# Editing a minibinder against an Arthrobacter NTF2 fold protein

The target is an NTF2 fold immunity protein domain-containing protein from Arthrobacter, possibly represented here by a single domain.

Target sequence: MKLIAIDVRSKSNDPAVRAFVEFVDAMHDWELKNYSVIAPLLEYRRPAADELEDARRELARIFERHLVRGRGDRRRLDSNGIGYPPTYDADRDVIQLEKSVPGEVTFRYLQMVRPKSKLRFIVRKMADAWRLDRGEIYDARRSKWHQFVI

Starting minibinder, 79 residues: MKVIKVESKEELEEHLKGAEILKKVGDVILAKKKESPDDPPYYIVVAGKVVFILNPLDADEEAAYFLFEELVAEEAEER

Predicted starting complex, target first:
């Protein structure tokens, strides 16, 4: 298996790469924006319920736009929350093409900030667009891939 | 981070000119470089014909070693 490094800002990137990078950028922008709004409220012990609900609605729109229908895990906001540095950053992290077959592309994603995870994401060609199907995280101790909450 | 696919050995050597080689395993090289003596260092990881230039604002030495080790593991799996 040969992993091919991706220049994420290349204008010659194919549609599956562009769709994946658009998802990554949307999640990056969502987390960074909402962190800048919500973190100060929590630090100064101010109510943040409305801001959290707005963040949840925005996340749902990202999932509707970028994911295969029925994917997307509402637990993202509950479990991993909104933090800093952002979970995804296409200009920080390493994205590689792992597998490409008709209608399905797998990307390896090296998260370059703590916890420095090895991830992979499967995108599929749907009738309307390429969409993210699922993400996985590598457990080196067990030599196995497990579900990653996007 | 910049990802550059080089076409020649000379182009690769130009990216590494003046750099301190920290580690090399097979075709994978970890290096540290400064643009000038007063600048903070930045890291370069080479894997065959691909050069990864890490942004010093986003990546420290630990991140550079993480990338290096992952690329070494990838090369070993290919063999």
């Amino acid at each position: 298996m040969k992993l091919i490094a991706i220049d994420v800002r290349s204008k010659s990137n194919d549609p599956a790469v562009r769709a994946f990078v658009e998802f990554v950028d949307a999640m990056h922008d969502w987390e960074l924006k909402n962190y800048s709004v919500i973190a100060p409220l929590l630090e100064y012990r101010r109510p943040a319920a409305d801001e959290l609900e707005d963040a949840r609605r925005e996340l749902a729109r990202i999932f509707e736009r970028h994911l295969v229908r029925g994917r997307g895990d509402r637990r993202r906001l509950d479990s991993n929350g909104i933090g800093y540095p952002p979970t995804y950053d296409a200009d920080r992290d390493v994205i590689q093409l792992e597998k490409s077959v008709p209608g399905e592309v797998t990307f390896r994603y090296l998260q370059m900030v703590r916890p420095k995870s090895k991830l992979r994401f499967i995108v599929r060609k749907m009738a309307d667009a390429w969409r993210l199907d699922r993400g996985e995280i590598y457990d080196a101790r067990r030599s196995k891939w497990h579900q990653f909450v996007i | 981070m910049k990802v550059i696919k080089v076409e020649s050995k000379e182009e690769l050597e130009e990216h590494l000119k003046g750099a301190e080689i920290l580690k090399k395993v097979g075709d994978v090289i970890l290096a540290k470089k400064k643009e000038s003596p007063d600048d903070p260092p930045y890291y370069i990881v080479v894997a065959g014909k691909v050069v990864f230039i890490l942004n010093p604002l986003d990546a420290d030495e630990e991140a550079a070693y993480f990338l290096f080790e992952e690329l070494v593991a990838e090369e070993a799996e290919e063999r």

The site spans the target's N-terminal stretch, Met1 to Asp7, and nearby strands and loops. It mixes hydrophobic side chains (Val94, Leu110, Met112) with charged ones (Asp91, Arg92, Lys116, Lys118). The binder meets it with its second helix, its fifth strand, a loop and its N-terminus.

All structures and outcomes here are computed rather than measured. Each variant edits the best binder so far, called the baseline, and is compared with it.

## Threonine in place of Ala59

Problem: Would this loop edit be expected to raise or lower binding?

Solution: Raise it, most likely. Ala59 has no lasting contact, whereas threonine grazes the target's Arg92 and Met112, and the binder's Ala63 now rests against that methionine. The branched side chain may help seat the loop, although the binder's Asp58 ends up near the target's like-charged Asp89. Thr59 joins the baseline.

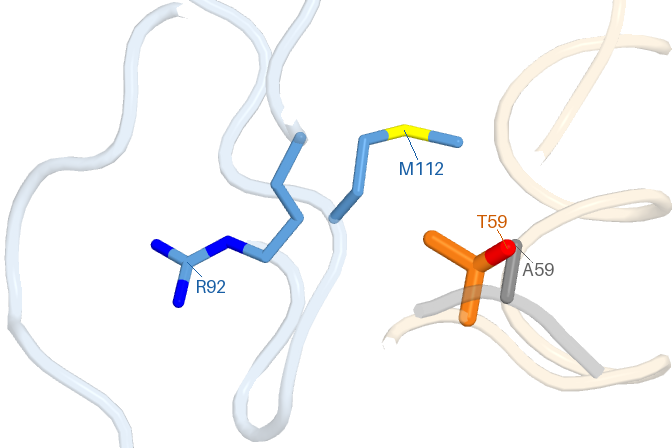
Threonine in place of Ala59 beside target Arg92 and Met112, with the old side chain gray, the new one orange and target residues blue. Dashes in these pictures mark polar contacts in a single prediction; a bond that most other predictions lack is treated as absent in the text.

## Leucine in place of Asp58, tryptophan in place of Phe66, glutamine in place of Glu74

Problem: Is this variant predicted to bind better or worse than the baseline?

Solution: Better. Leu58 removes the negative charge near the target's Asp89 and lies against its Asp91 as well as Arg92. Trp66 keeps phenylalanine's contacts with the target's Leu110, Met112 and Lys116, and its larger ring reaches Ser117. Gln74, like glutamate, touches the target's Leu3 and hydrogen-bonds to its Gln96.

The binder's Met1 and Ala63 loosen their hold on target Met112. Less repulsion and broader packing plausibly outweigh that, though no single edit can be credited. All three are carried forward.

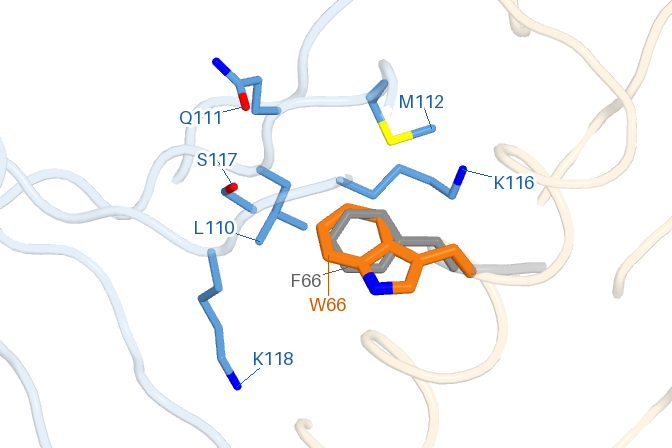
Tryptophan in place of Phe66, with target Leu110, Met112, Lys116 and Ser117.

## Serine in place of Ala63, alanine in place of Glu77 and Glu78

Problem: Is this variant a predicted improvement?

Solution: No, it's on par. Ala63 only brushes the target, while serine hydrogen-bonds to the backbone of target Met112. Ala78 gives up packing against target Lys2, and position 77 has no stable contact either way. The changes may cancel or simply matter little. The baseline stays.

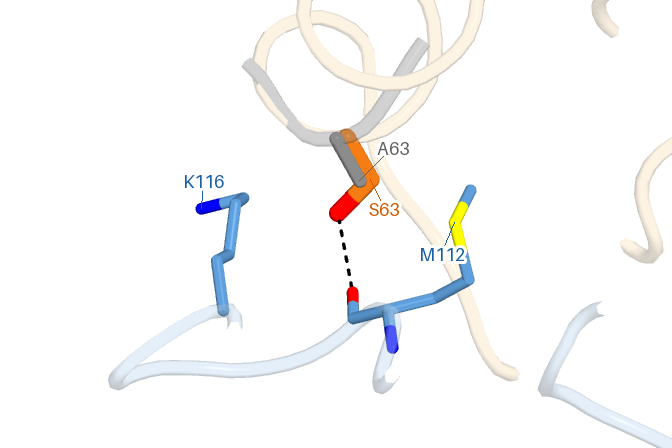
Serine in place of Ala63, with target Met112 and Lys116.

## Asparagine in place of Leu58, proline in place of Ala63, glutamate in place of Gln74

Problem: Are these edits favourable or unfavourable for modelled binding?

Solution: Strongly unfavourable. Asn58 loses leucine's contacts with the target's Asp91 and Arg92, while Glu74 keeps glutamine's partners. The binder's Glu62 loses its salt bridge to target Lys116, and Trp66 shifts from the target's Leu110 toward its Val113 and Arg114. Proline lacks the backbone hydrogen-bond donor that helices use, so Pro63 may distort the second helix. None of the edits is kept.

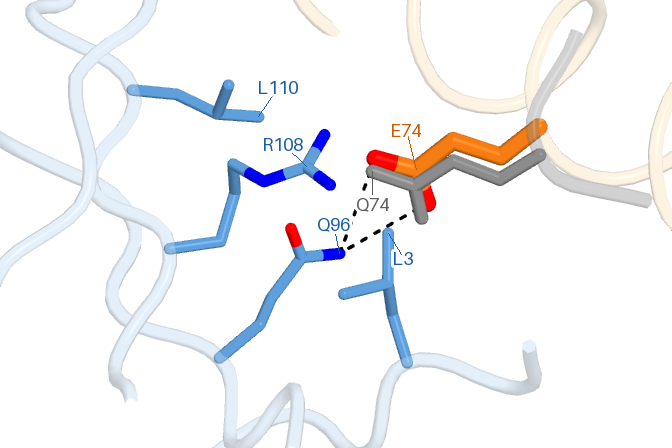
Glutamate in place of Gln74, with target Leu3 and Gln96.

## Valine in place of Ala63, aspartate in place of Glu70, arginine in place of Glu78

Problem: Which word fits this variant's predicted binding, stronger or weaker?

Solution: Weaker, by a wide margin. Glu70 lies against the target's Leu110 and Lys118 and forms a salt bridge with the lysine; aspartate, one carbon shorter, merely grazes the leucine. Val63 packs against target Met112, and Arg78 still touches target Lys2. The binder's Asp60 gains a salt bridge to target Arg114, but Glu62 stops packing against target Lys116. Lost reach at 70 or crowding at 63 could be responsible. The baseline stands.

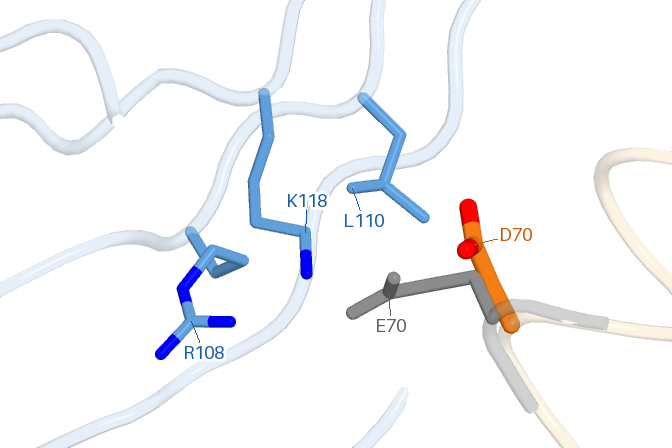
Aspartate in place of Glu70, with target Arg108, Leu110 and Lys118.

## Tyrosine in place of Phe52, serine in place of Ala63, alanine in place of Glu78

Problem: Would these edits be expected to raise or lower binding?

Solution: Neither; they would likely leave it unchanged. Tyr52 covers the target's Ala5 and Val94 as phenylalanine does, and the binder's Lys5 and Val50 also settle against that alanine. Ser63 again bonds to the backbone of target Met112, while Ala78 scarcely reaches target Lys2. The added contacts bring no net benefit, and the edits are set aside.

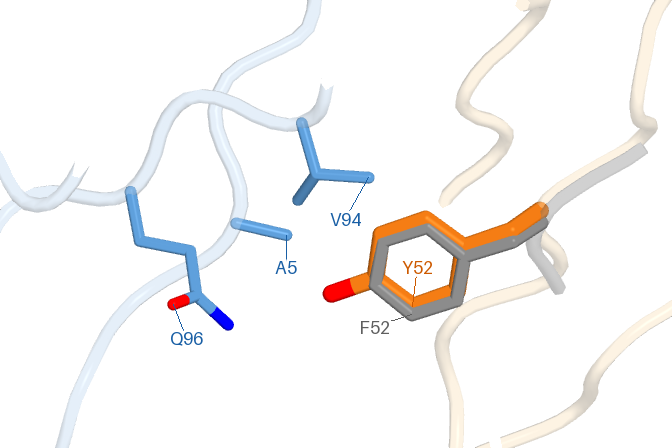
Tyrosine in place of Phe52, with target Ala5, Val94 and Gln96.

## Glutamine in place of Glu70

Problem: Is this variant expected to bind better or worse than the baseline?

Solution: Neither; about the same. Glutamine retains contact with the target's Leu110 but loses both the packing and the salt bridge with its Lys118. The charge therefore seems dispensable when a polar side chain of the same length takes over. The baseline keeps Glu70.

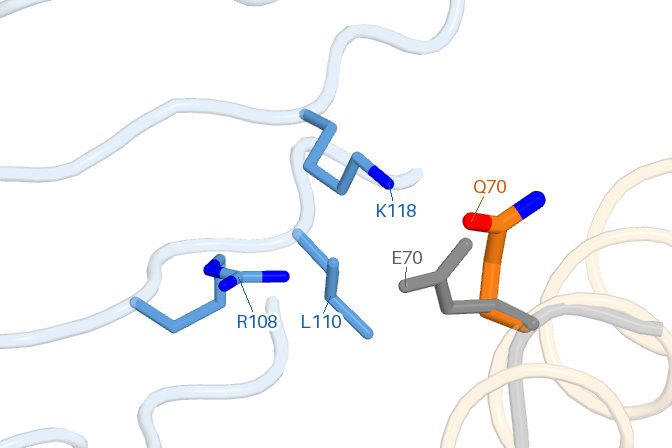
Glutamine in place of Glu70, with target Arg108, Leu110 and Lys118.

## Glutamine in place of Glu62, methionine in place of Ala63, leucine in place of Trp66

Problem: Does this variant improve predicted binding?

Solution: No, it's a large step backward. Of tryptophan's partners, Leu66 keeps only target Lys116. Gln62 trades the salt bridge with that lysine for a hydrogen bond to target Arg114. Met63 reaches the target's Met112, Val113 and Lys116, but apparently cannot replace a broad ring and a charge pair, and may itself crowd the interface. The edits are dropped.

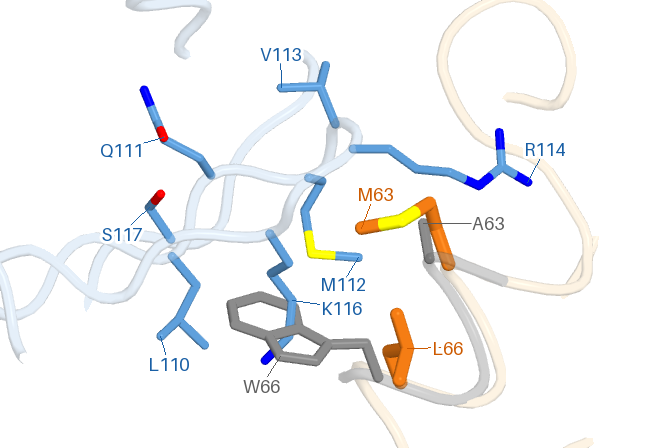
Leucine in place of Trp66 and methionine in place of Ala63, with target Leu110, Met112, Val113 and Lys116.

## Tyrosine in place of Phe52

Problem: Taken alone, is this edit favourable or unfavourable for computed binding?

Solution: Neither; it looks neutral. Either ring rests on the target's Ala5 and Val94, and the hydroxyl finds no hydrogen-bond partner on the target. The binder's Lys5 and Val50 again meet target Ala5 without evident benefit, suggesting that the shared ring does the work. Phe52 stays.

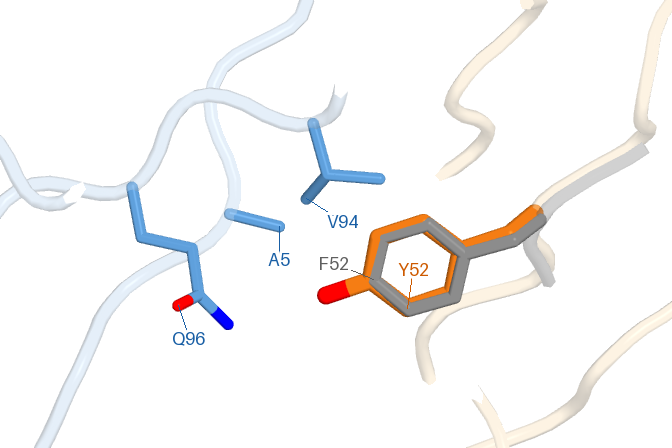
Tyrosine in place of Phe52, beside target Ala5, Val94 and Gln96.

## Aspartate in place of Ser36

Problem: Is predicted binding stronger or weaker with this edit?

Solution: Neither; about equal. This loop position makes no lasting target contact with either side chain, so the new charge presumably has little to act on. The baseline is unchanged.

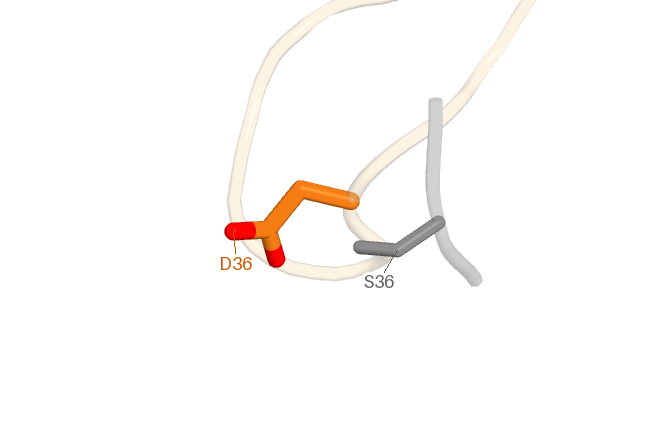
Aspartate in place of Ser36, with no target residue close enough to draw.

## Isoleucine in place of Val50, serine in place of Leu54, glutamate in place of Gln74

Problem: Should we expect these edits to raise or lower binding?

Solution: Neither; predicted binding holds level. Ile50 grazes target Ala5 as valine does, Ser54 loses a faint contact with target Met112, and Glu74 keeps the target's Leu3 and Gln96 as partners. The binder's Lys5 loses a hydrogen bond to the backbone of target Ala5, while the binder's Met1 gains one to the backbone of target Asp93. Position 74 seems to accept acid or amide. The baseline remains.

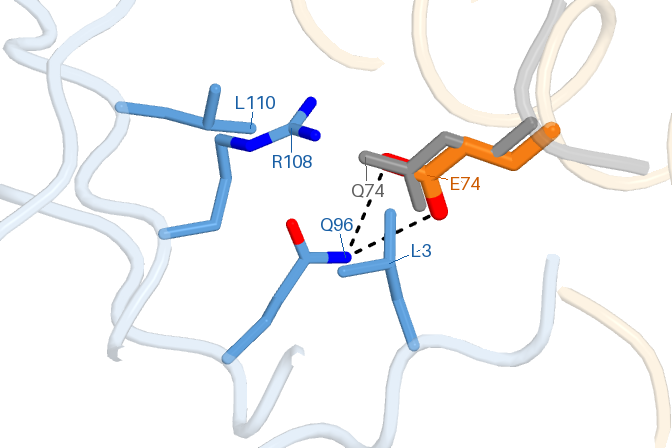
Glutamate in place of Gln74, beside target Leu3 and Gln96.

## Glutamine in place of Met1, arginine in place of Glu62, phenylalanine in place of Ala63

Problem: Would this variant be predicted to bind better or worse?

Solution: Far worse. Arg62 gives up the salt bridge to target Lys116 and puts a positive charge near target Arg114. Gln1 keeps the backbone hydrogen bond to target Asp91 and adds a bond to the backbone of target Asp93, but loses methionine's packing against target Val94. Phe63 presses on the target's Met112, Val113, Arg114 and Lys116. Repulsion is a plausible cause, though bulk and lost packing may contribute. Nothing is carried forward.

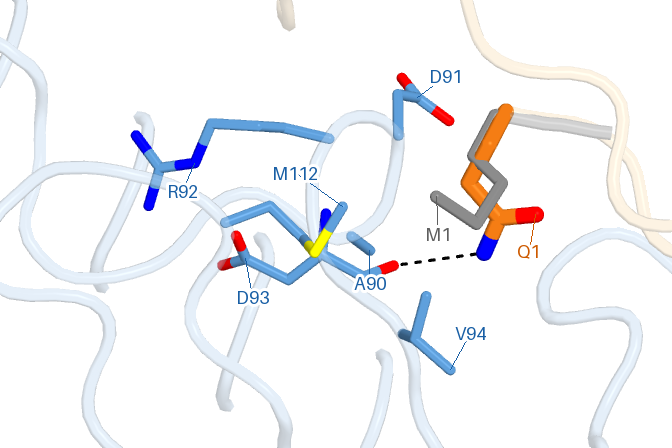
Glutamine in place of the binder's Met1, with target Asp91, Asp93 and Val94.

## Glutamate in place of Ala73

Problem: Is this variant an improvement in modelled binding?

Solution: No, it's on par. Although position 73 belongs to the helix that meets the target, neither alanine nor glutamate makes a persistent contact from there. Ala73 stays.

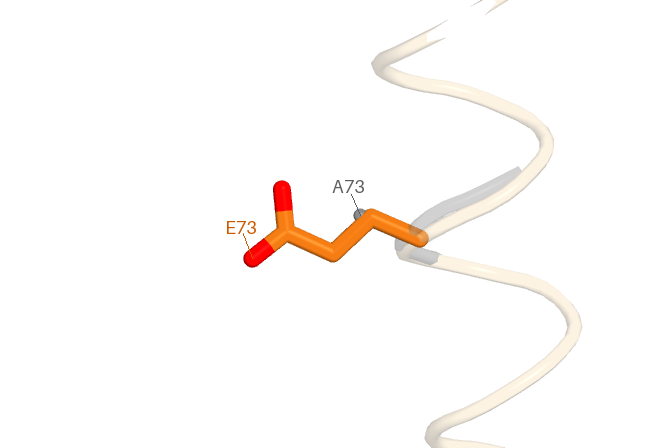
Glutamate in place of Ala73, with no target residue near enough to show.

## Valine in place of Phe52, phenylalanine in place of Leu54, asparagine in place of Glu78

Problem: Is this combination favourable or unfavourable for predicted binding?

Solution: Unfavourable. Val52 loses the target's Val94 and hardly reaches its Ala5. Phe54 packs against the target's Val94 and Met112, where leucine only skims the latter. Asn78 has little contact with target Lys2, and the binder's Lys5 loses its hydrogen bond. A ring at 54 apparently does not substitute for one at 52. The baseline holds.

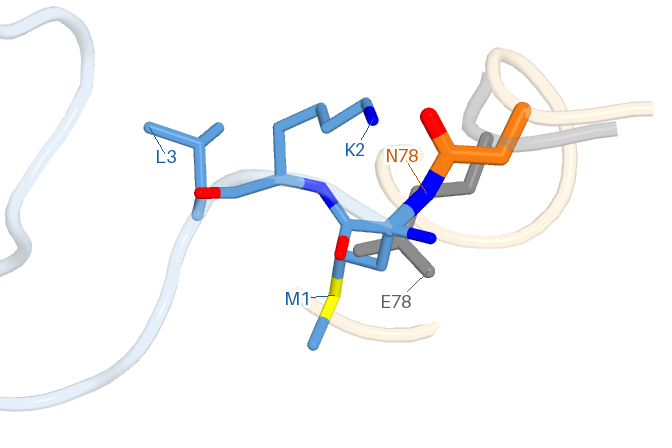
Asparagine in place of Glu78, with target Met1, Lys2 and Leu3.

## Alanine in place of Val3, tyrosine in place of Phe52 and Leu67

Problem: Which describes the computed binding, stronger or weaker?

Solution: Much weaker. Ala3 loses valine's contact with target Asp7. Tyr67 adds target Leu110 to leucine's partners, Val94 and Met112, but Tyr52 slips off that valine and the binder's Lys5 loses its hydrogen bond. Since Tyr52 alone is neutral, suspicion falls on the shortened residue 3, the enlarged residue 67, or crowding between the tyrosines. The edits are discarded.

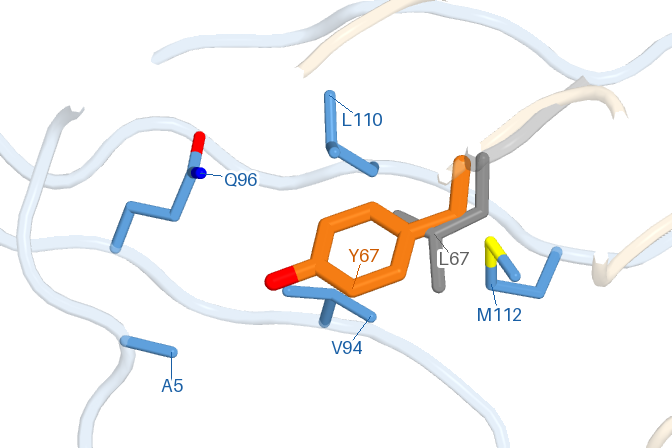
Tyrosine in place of Leu67, with target Val94, Leu110 and Met112.

## Glutamate in place of Asp39

Problem: Would this edit be expected to raise or lower binding?

Solution: Neither, most likely. It lengthens a loop side chain while keeping its charge, and neither version holds a contact with the target. Asp39 stays.

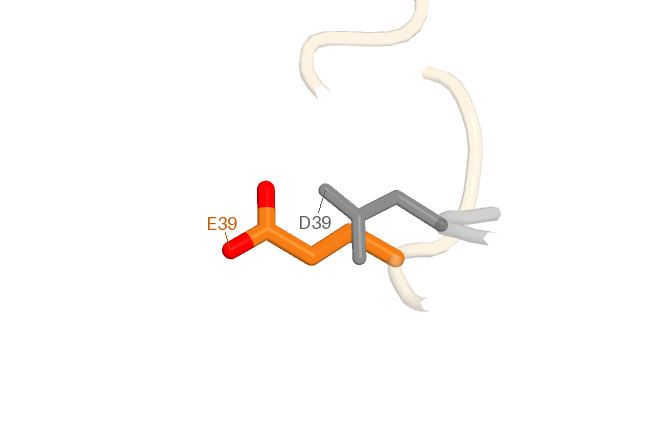
Glutamate in place of Asp39, with no target residue within drawing range.

## Leucine in place of Glu70

Problem: Is this variant modelled to bind better or worse than the baseline?

Solution: Far worse. Leucine still meets the target's Leu110 but loses its Lys118. Nearby, Trp66 loses target Ser117 and Leu67 loses target Met112. The missing salt bridge is an insufficient explanation, because glutamine loses it harmlessly. More likely, a nonpolar side chain that branches nearer the backbone fits poorly and unsettles its neighbours. Glu70 is retained.

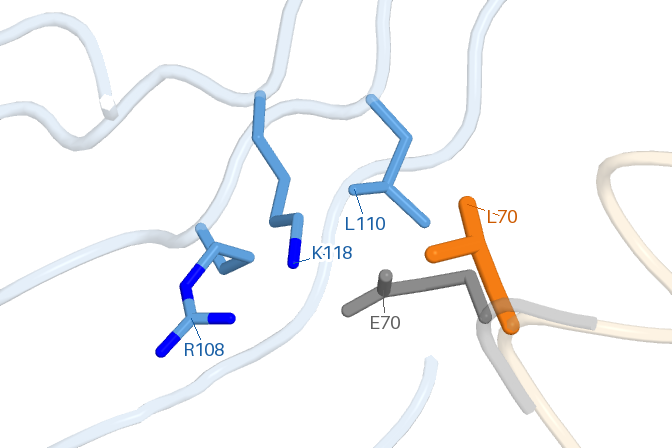
Leucine in place of Glu70, with target Arg108, Leu110 and Lys118.

## Serine in place of Ala63, phenylalanine in place of Glu70, histidine in place of Glu78

Problem: Is this variant a predicted improvement over the baseline?

Solution: No, it's a long step backward. Phe70 touches the target's Leu110 and Lys118 without a salt bridge, and Trp66 again loses target Ser117. Ser63 bonds to the backbone of target Met112, and His78 trades packing against target Lys2 for a bond to the backbone of target Met1. Ser63 and a change at 78 are tolerated in other variants, so the nonpolar ring at 70 is the likeliest cause. The baseline stays.

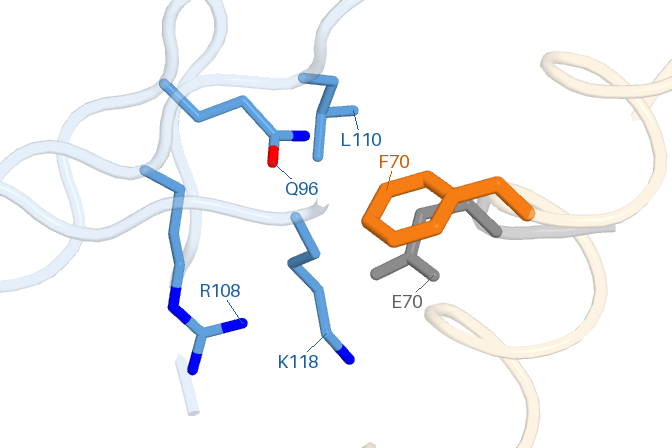
Phenylalanine in place of Glu70, with target Gln96, Arg108, Leu110 and Lys118.

## Proline in place of Val50, tyrosine in place of Leu58, serine in place of Ala63

Problem: Are these edits favourable or unfavourable for expected binding?

Solution: Unfavourable. Pro50 loses a light contact with target Ala5 and may disturb its own strand. Tyr58 keeps the target's Arg92 but loses its Asp91. Ser63 now hydrogen-bonds to target Lys116, while Glu62 loses both packing and salt bridge with that lysine. The hydrogen bond from the binder's Lys5 also disappears. These effects cannot be separated, and no edit is kept.

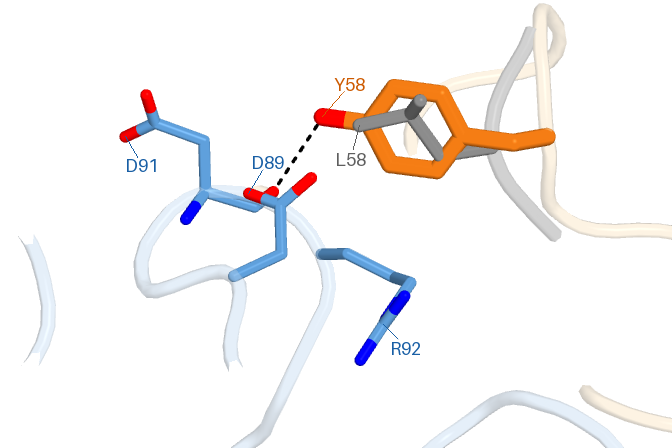
Tyrosine in place of Leu58, with target Asp89, Asp91 and Arg92.

## What this target wants from a binder

The best design overall has leucine in place of Asp58, threonine in place of Ala59, tryptophan in place of Phe66 and glutamine in place of Glu74. It is predicted to bind better than the start, with a confidently modelled interface.

Final sequence: MKVIKVESKEELEEHLKGAEILKKVGDVILAKKKESPDDPPYYIVVAGKVVFILNPLLTDEEAAYWLFEELVAQEAEER

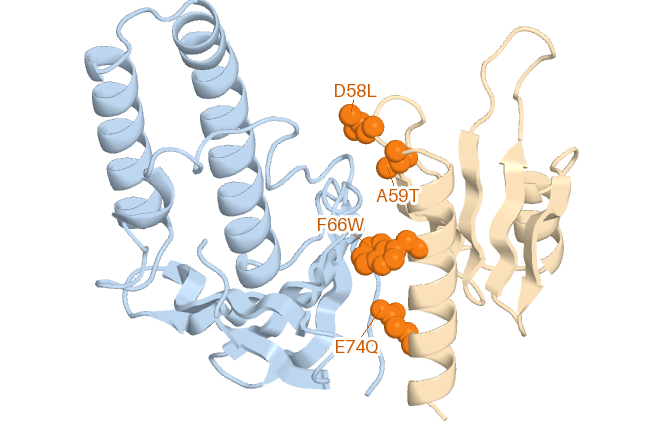
The whole final complex, with the target pale blue, the binder pale orange and side chains that differ from the start as orange spheres.

The predictions favor hydrophobic cover over the target's Ala5, Val94, Leu110 and Met112. On the binder, that means phenylalanine or tyrosine at 52, a broad ring such as tryptophan at 66, and leucine at 67. In the loop facing target Arg92, they favor threonine at 59, the only edit shown to help alone, and probably leucine at 58. The binder's Met1, Val3 and Lys5 add contacts, though their separate worth is untested.

Around this centre, the predictions favor polar side chains: glutamate at 62 opposite target Lys116, glutamate or glutamine at 70 beside target Leu110, and apparently either at 74 for target Gln96. Binder position 63 seems best kept as small as alanine or serine, while the edits tried at 36, 39, 73 and 77 appear to change little.

The clearest thing to avoid is leucine at 70, with phenylalanine and aspartate also suspect there. On the less direct evidence of combined edits, the predictions also disfavor a positive charge at 62, bulk at 63 or 67, removing the ring at 52 or 66, and proline within the helix or strand that meets the target.